# Side-chain swaps in a minibinder against a purine NTP pyrophosphatase

The target was the non-canonical purine NTP pyrophosphatase from unclassified Candidatus Saccharibacteria.

Target sequence: MSMLLFATTNSRKITEANATLSDYDIVVEPIKLDIDEIQHRDPAEIAKAKARSAYKVINKPVVVSDTSWSIPALGGFPGGYMKDVSAWFKPSDWTSLMADKQDRTINCHEHIAYFDGEQLQHFESTYKGVIINEARGIVSEDESIEQVAILYGDKTMAEQKSDGGIASAGEVLEHWRQFGEWYSNLA

Starting binder sequence: MSEIEKILKEAEEFPPEFLELFLKLFEIAKKRVKEHGESEEKLVEFARFVLTIAKYAAEIAEEKARQ

Co-folded model of the target and the binder:
């Protein structure tokens, strides 16, 4: 059983990571860090910078994650600007922006970055979904895009979370599988 | 010239559909800055990111039109 620091305060990400990584005999231990996140057009660069910043603070191997969304009909917005979007957007803002759009595609980009002082590694998976015209489900924080995005099945991500479910293996957890396979062979 | 005025002038050079996207996003940001009591600096930061996104959308549309 390998123990690895995961720089996050998001309890759901911790649960999802450990549920997936148990197949590889890896357990992540959360650690709260005050890290300034950069803004960048490329979410992969945000995740990698976050891993380097986390390592600089704790001087130990660390993994981080970053979730971003992109909507092709809006030119890829919000993309790497998720921090501002998370703080400011209500469900009605999303339905208003999308009211006249025919292409309802929305992509959820999950990124993982790892840094141990020598090796910087990055993994990503994209989950293609549909943005709907009516918000459904409840989120406890600034995650309103989850109230309008369906990534699998017929429920929004907010509804999936309200049902207390962890996404089934492979649907929205492939980024953790990629990391687990890589990390289990790192030695 | 203020940073907001510079951003607005730059956005006016977009094709109409991307100017419309920028203006919608900027109005959302203005509303939220006011509601949250945040600084004009925060609005500038968000507006610059929105400007960047609209530029990329315009570039993508130009590439599709050349297909």
């Amino acid at each position: 059983m390998s123990m690895l620091l995961f720089a996050t305060t998001n309890s759901r990400k911790i649960t999802e990571a450990n549920a997936t990584l148990s197949d590889y005999d890896i357990v992540v231990e959360p650690i709260k860090l005050d890290i300034d996140e950069i803004q960048h057009r490329d979410p992969a660069e945000i995740a990698k910078a976050k891993a380097r910043s986390a390592y600089k603070v704790i001087n130990k191997p660390v993994v981080v994650s970053d979730t971003s969304w992109s909507i092709p009909a809006l030119g890829g917005f919000p993309g790497g600007y998720m921090k501002d979007v998370s703080a400011w957007f209500k469900p009605s803002d999303w339905t208003s922006l999308m009211a006249d759009k025919q292409d309802r595609t929305i992509n959820c980009h999950e990124h993982i970055a790892y840094f141990d002082g020598e090796q910087l590694q990055h993994f990503e998976s994209t989950y293609k979904g549909v943005i709907i015209n009516e918000a459904r489900g409840i989120v406890s924080e600034d995650e309103s895009i989850e109230q309008v995005a369906i990534l699998y099945g017929d429920k929004t991500m907010a509804e999936q979370k309200s049902d207390g479910g962890i996404a089934s293996a492979g649907e929205v957890l492939e980024h953790w599988r990629q990391f687990g396979e890589w990390y289990s062979n790192l030695a | 010239m203020s940073e907001i005025e510079k951003i607005l002038k730059e956005a006016e050079e977009f094709p109409p559909e991307f100017l419309e996207l920028f203006l919608k996003l900027f109005e959302i940001a203005k509303k939220r800055v006011k509601e949250h009591g945040e600084s004009e600096e925060k609005l500038v930061e968000f507006a610059r990111f929105v400007l960047t996104i609209a530029k990329y959308a315009a570039e993508i549309a130009e590439e599709k039109a050349r297909q």

All structures, and all judgments of whether a swap strengthened, weakened or preserved binding, were computed rather than measured.

## 1. L25E/E38D

The binder swaps L25E/E38D gave a large predicted loss against the starting design, which remained the baseline. L25, on helix 2, had rested against target F77, F89 and L97, and the loop residue E38 against target W88. The candidate could not be placed reliably on the target. Burying a carboxylate in a hydrophobic patch was a likely cost, although neither swap was tested alone.

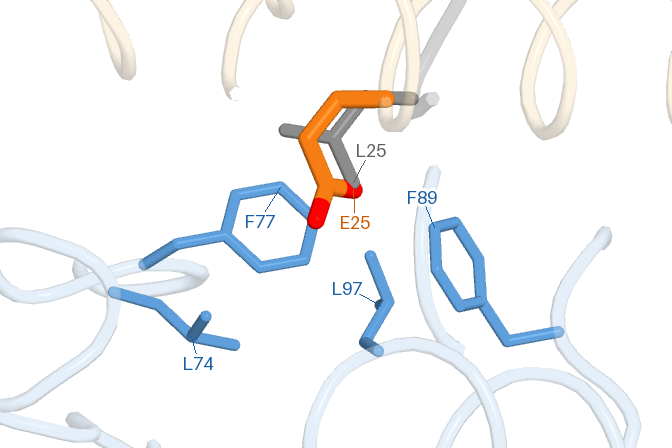
L25E overlaid on the earlier design's pose near target L74, F77, F89 and L97, with the old side chain gray, the new one orange and target residues blue. In every panel, a dashed line is a polar contact in that particular model; the text counts only contacts that most of the models share.

## 2. R32D

R32D was expected to reduce affinity sharply and was discarded. Binder R32 had hydrogen-bonded to the backbone of target W88, lain along W88 and K90, and formed a salt bridge with D93. With aspartate, no dependable binding mode emerged. A short acidic side chain probably both forfeited these interactions and repelled target D93.

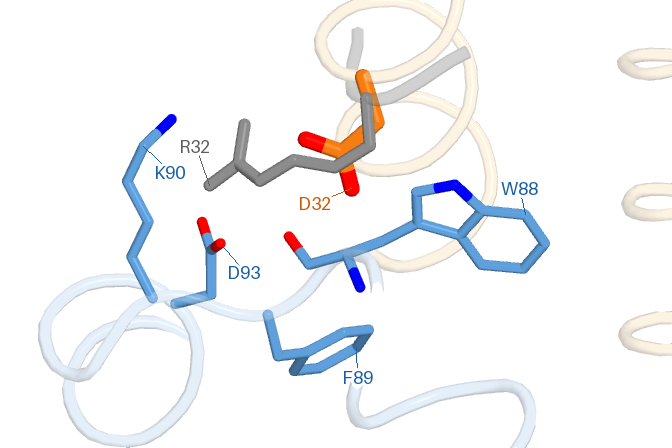
R32D beside target W88, F89, K90 and D93.

## 3. F46M

F46M produced a predicted gain and became the baseline. On helix 3, F46 had contacted target W88 and F89, whereas methionine kept only W88. The pose shifted, however, bringing binder I28, F49 and V50 against that tryptophan. Replacing a rigid ring with a flexible chain may have let both helices settle around it.

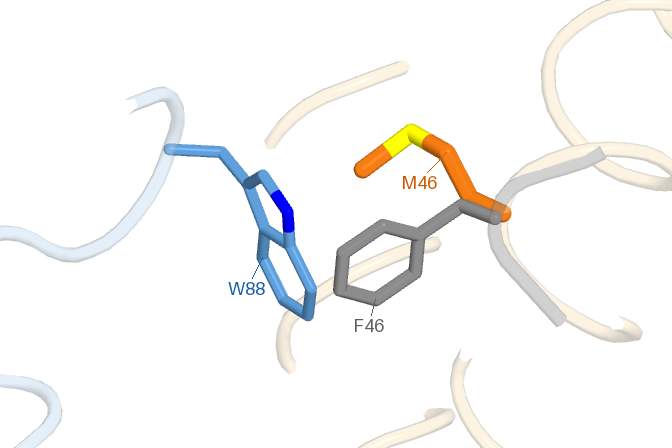
F46M at target W88, with the old binder overlaid on the new pose.

## 4. A57L

A57L was predicted to be beneficial and was carried forward. Alanine had reached only target G75, while leucine extended across G75, G76 and F77. Glycines leave the backbone accessible, so the larger nonpolar side chain plausibly covered this loop more fully while also meeting the neighboring aromatic residue.

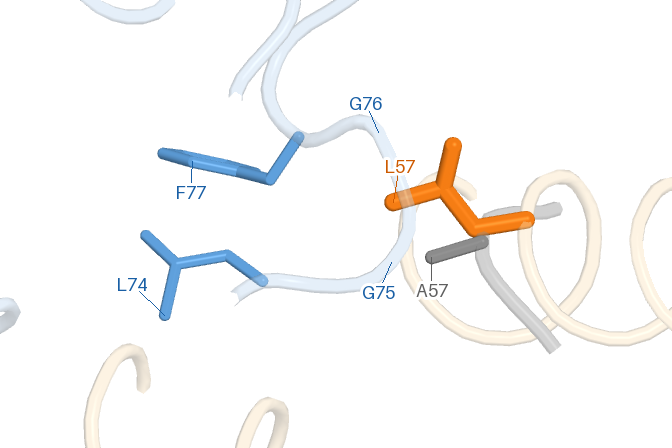
A57L alongside target L74, G75, G76 and F77.

## 5. F49L/Y56A

F49L/Y56A was expected to enhance affinity, and both swaps entered the baseline. Binder F49 had touched target Y81, D84 and W88, of which leucine retained D84. Binder Y56 had touched target R41 and Y81, of which alanine retained Y81. Meanwhile, binder I60 gained contact with R41. Trimming the bulky rings may have seated helix 3 better, but neither swap could be credited separately.

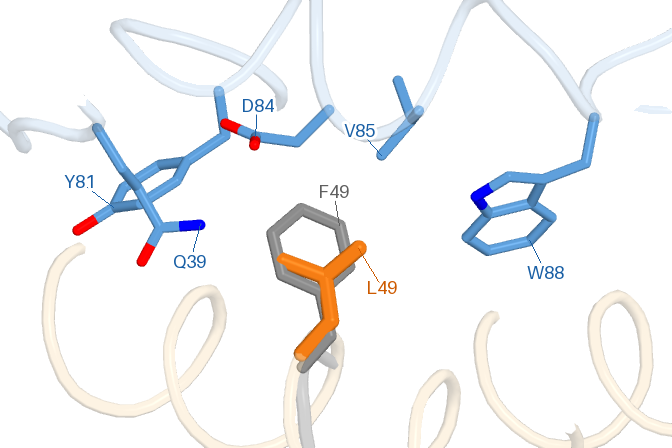
F49L among target Q39, Y81, D84, V85 and W88.

## 6. L21S

L21S brought a predicted loss and was not kept. Leucine had leaned on target F77, whereas serine made no lasting contact, and binder F18 also lost its hold on target G75. A small polar residue probably left this nonpolar part of the loop poorly covered.

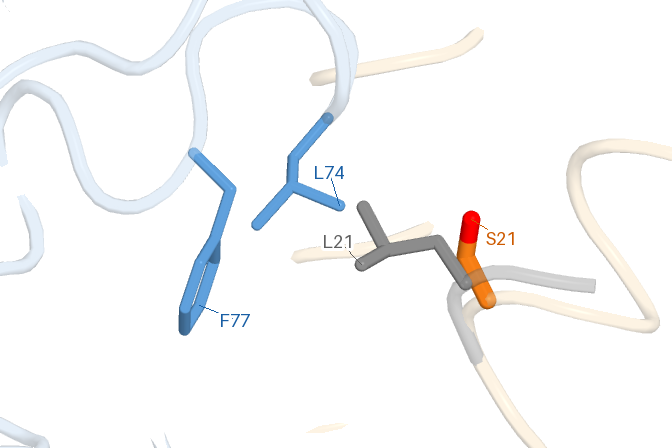
L21S near target L74 and F77.

## 7. E20D

E20D was predicted to be neutral, leaving the baseline unchanged. Glutamate had sat near the similarly charged target D100, and the shorter aspartate only grazed target K101. Neither acid appeared to contribute much to the interface.

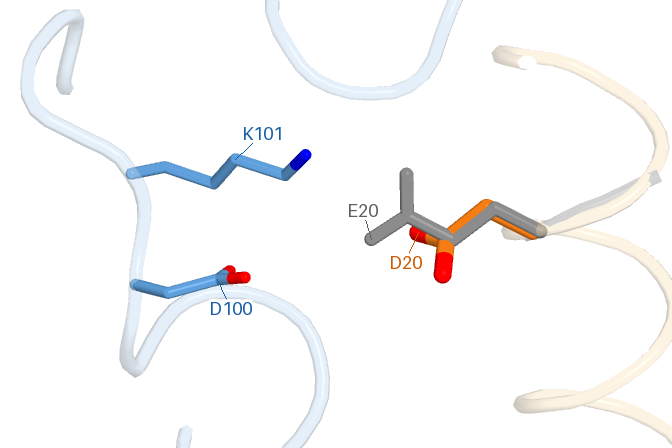
E20D near target D100 and K101.

## 8. I60M

I60M left predicted affinity about the same and was not adopted. Both side chains lay against target R41, which binder A56 also reached in this candidate. Either hydrophobic residue seemed able to cover the nonpolar portion of the arginine.

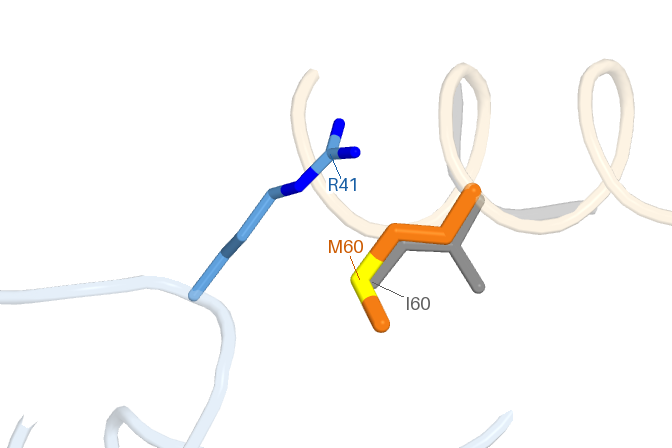
I60M beside target R41.

## 9. A56K

A56K was predicted to be strongly deleterious, so alanine stayed. Lysine preserved the contact with target Y81, but binder I60 parted from target R41. Repulsion between lysine and that arginine was a plausible cause. Bulk alone seemed a weaker explanation, since tyrosine had earlier occupied this position while touching R41.

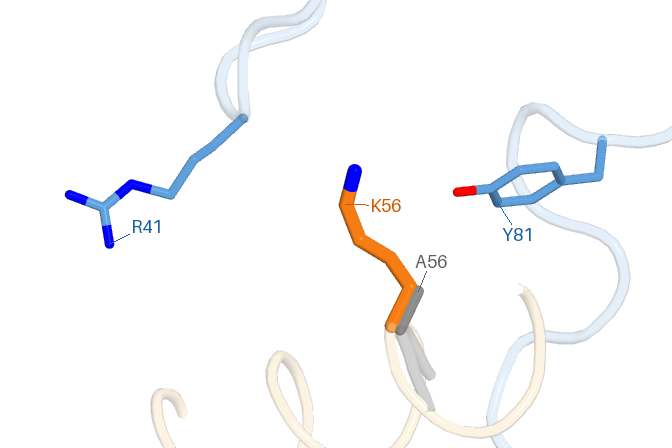
A56K with target R41 and Y81.

## 10. R32L/M46R

R32L/M46R was expected to preserve affinity, and the baseline stood. Both new side chains contacted target W88, but position 32 lost its backbone hydrogen bond, its contact with target K90 and its salt bridge to target D93. Binder L25 also separated from target F89 and L97, and binder I28 from D93. In exchange, binder K31 paired with D93 and binder L49 met W88.

These new contacts may have offset the losses. R32 was thus replaceable in this combination, suggesting that the penalty for R32D owed something to the added negative charge.

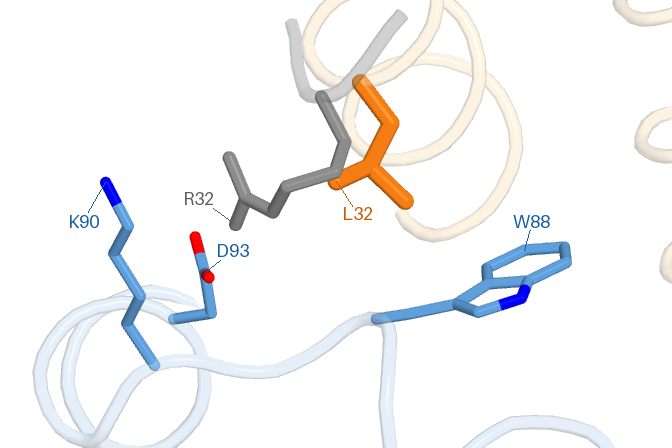
R32L beside target W88, K90 and D93.

## 11. H36K

H36K yielded no clear predicted change and was set aside. Histidine had made no persistent contact, and lysine merely brushed target A87. The position probably lay too far toward the rim to matter much.

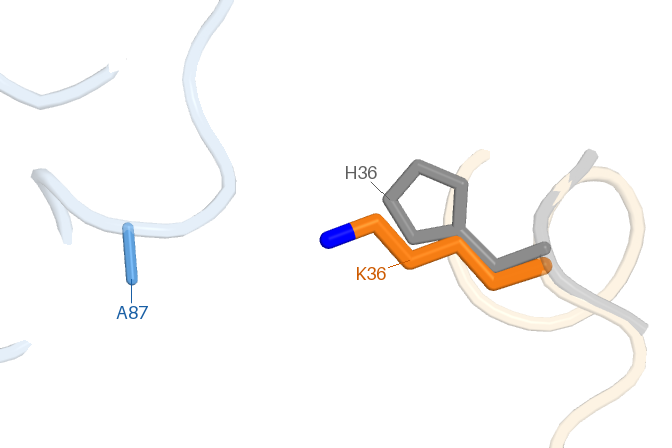
H36K near target A87.

## 12. E20R

The charge reversal E20R was predicted to be neutral and was not retained. It removed an acid from the vicinity of target D100, but arginine found no stable partner, and binder L21 lost contact with target F77. Together with E20D, this suggested that charge at position 20 had little influence.

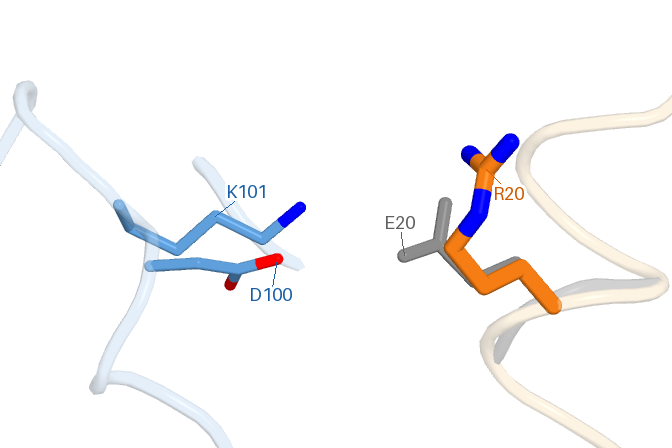
E20R with target D100 and K101.

## 13. L23E

With L23E, affinity was expected to hold steady, and the baseline kept leucine. Neither residue engaged the target consistently, although binder A56 picked up a contact with target R41. Unlike position 25, this site presumably left a glutamate free to face water.

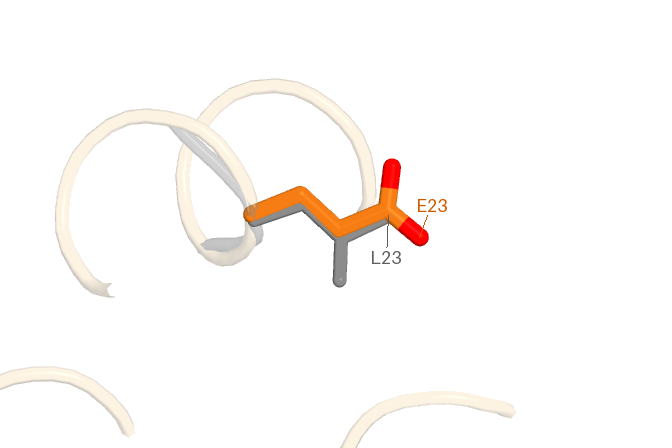
L23E, with no target residue close enough to be drawn.

## 14. A29S

A29S gave neither a predicted gain nor a loss and was not carried forward. Alanine had nestled against target W88, while serine only skimmed it. Serine's similarly small size may have made the added hydroxyl tolerable.

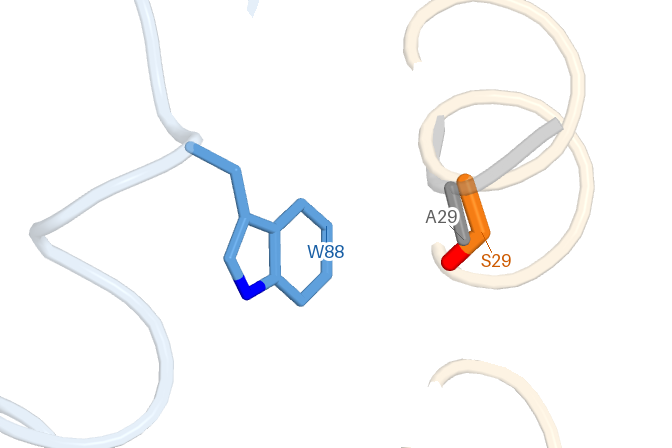
A29S next to target W88.

## 15. E35Q

E35Q was predicted to be neutral, so glutamate remained. Its salt bridge with target K90 became a hydrogen bond from glutamine. An uncharged polar partner apparently sufficed, consistent with the modest value of many salt bridges exposed to water.

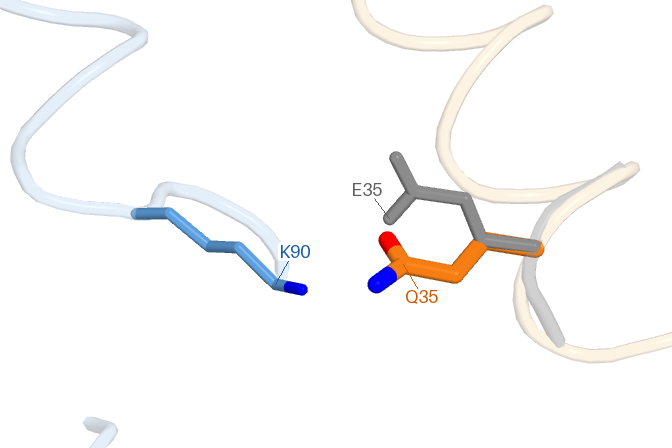
E35Q beside target K90.

## 16. K24Q

K24Q was expected to leave affinity essentially unchanged and was not adopted. Lysine had lain against target L97 and paired with D100, while sitting near the positive K101. Glutamine kept only the L97 contact. Removing an attraction and a repulsion together may have had little net effect.

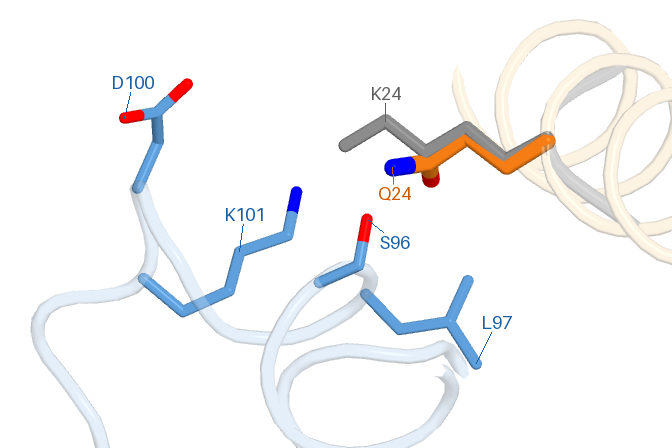
K24Q among target S96, L97, D100 and K101.

## The resulting design

The best design was candidate 5, which carried F46M/F49L/Y56A/A57L. It showed a large predicted gain over the start, and its interface was modelled with confidence.

Final binder sequence: MSEIEKILKEAEEFPPEFLELFLKLFEIAKKRVKEHGESEEKLVEMARLVLTIAKALAEIAEEKARQ

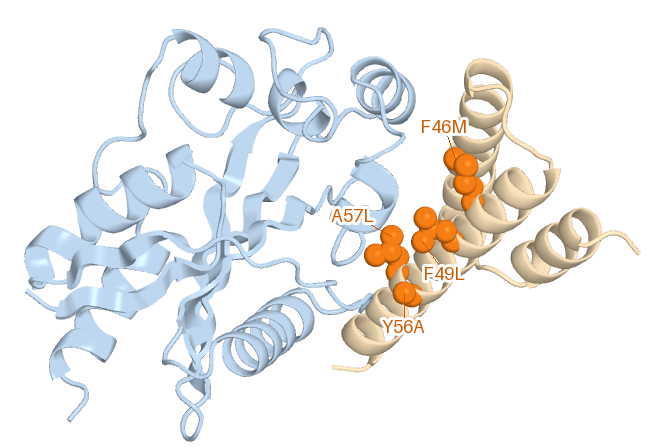
The final complex, with the target pale blue, the binder pale orange and the side chains that differ from the start as orange spheres.

## What this target wants from a binder

On helix 2, the predictions favored a hydrophobic face: binder L21 and L25 against target F77, and binder L25 and I28 against target F89 and L97. Target W88 was surrounded by binder I28, A29, R32, M46 and V50, with flexible methionine preferred to phenylalanine at position 46. Target D93 had a positive partner in binder R32, or in K31 when R32L/M46R was present.

On helix 3, they favored leucine at position 57 to reach target G76 and F77, and the smaller L49 and A56, as a pair, near target D84 and Y81. Binder I53 covered target F77 and Y81. Isoleucine or methionine at position 60 suited target R41, which also formed a salt bridge with binder E63.

The predictions argued against serine at binder position 21, aspartate at 32, lysine at 56 and, less certainly, glutamate at 25. Positions 20, 23, 24, 29, 35 and 36 tolerated the swaps tried, without predicted benefit.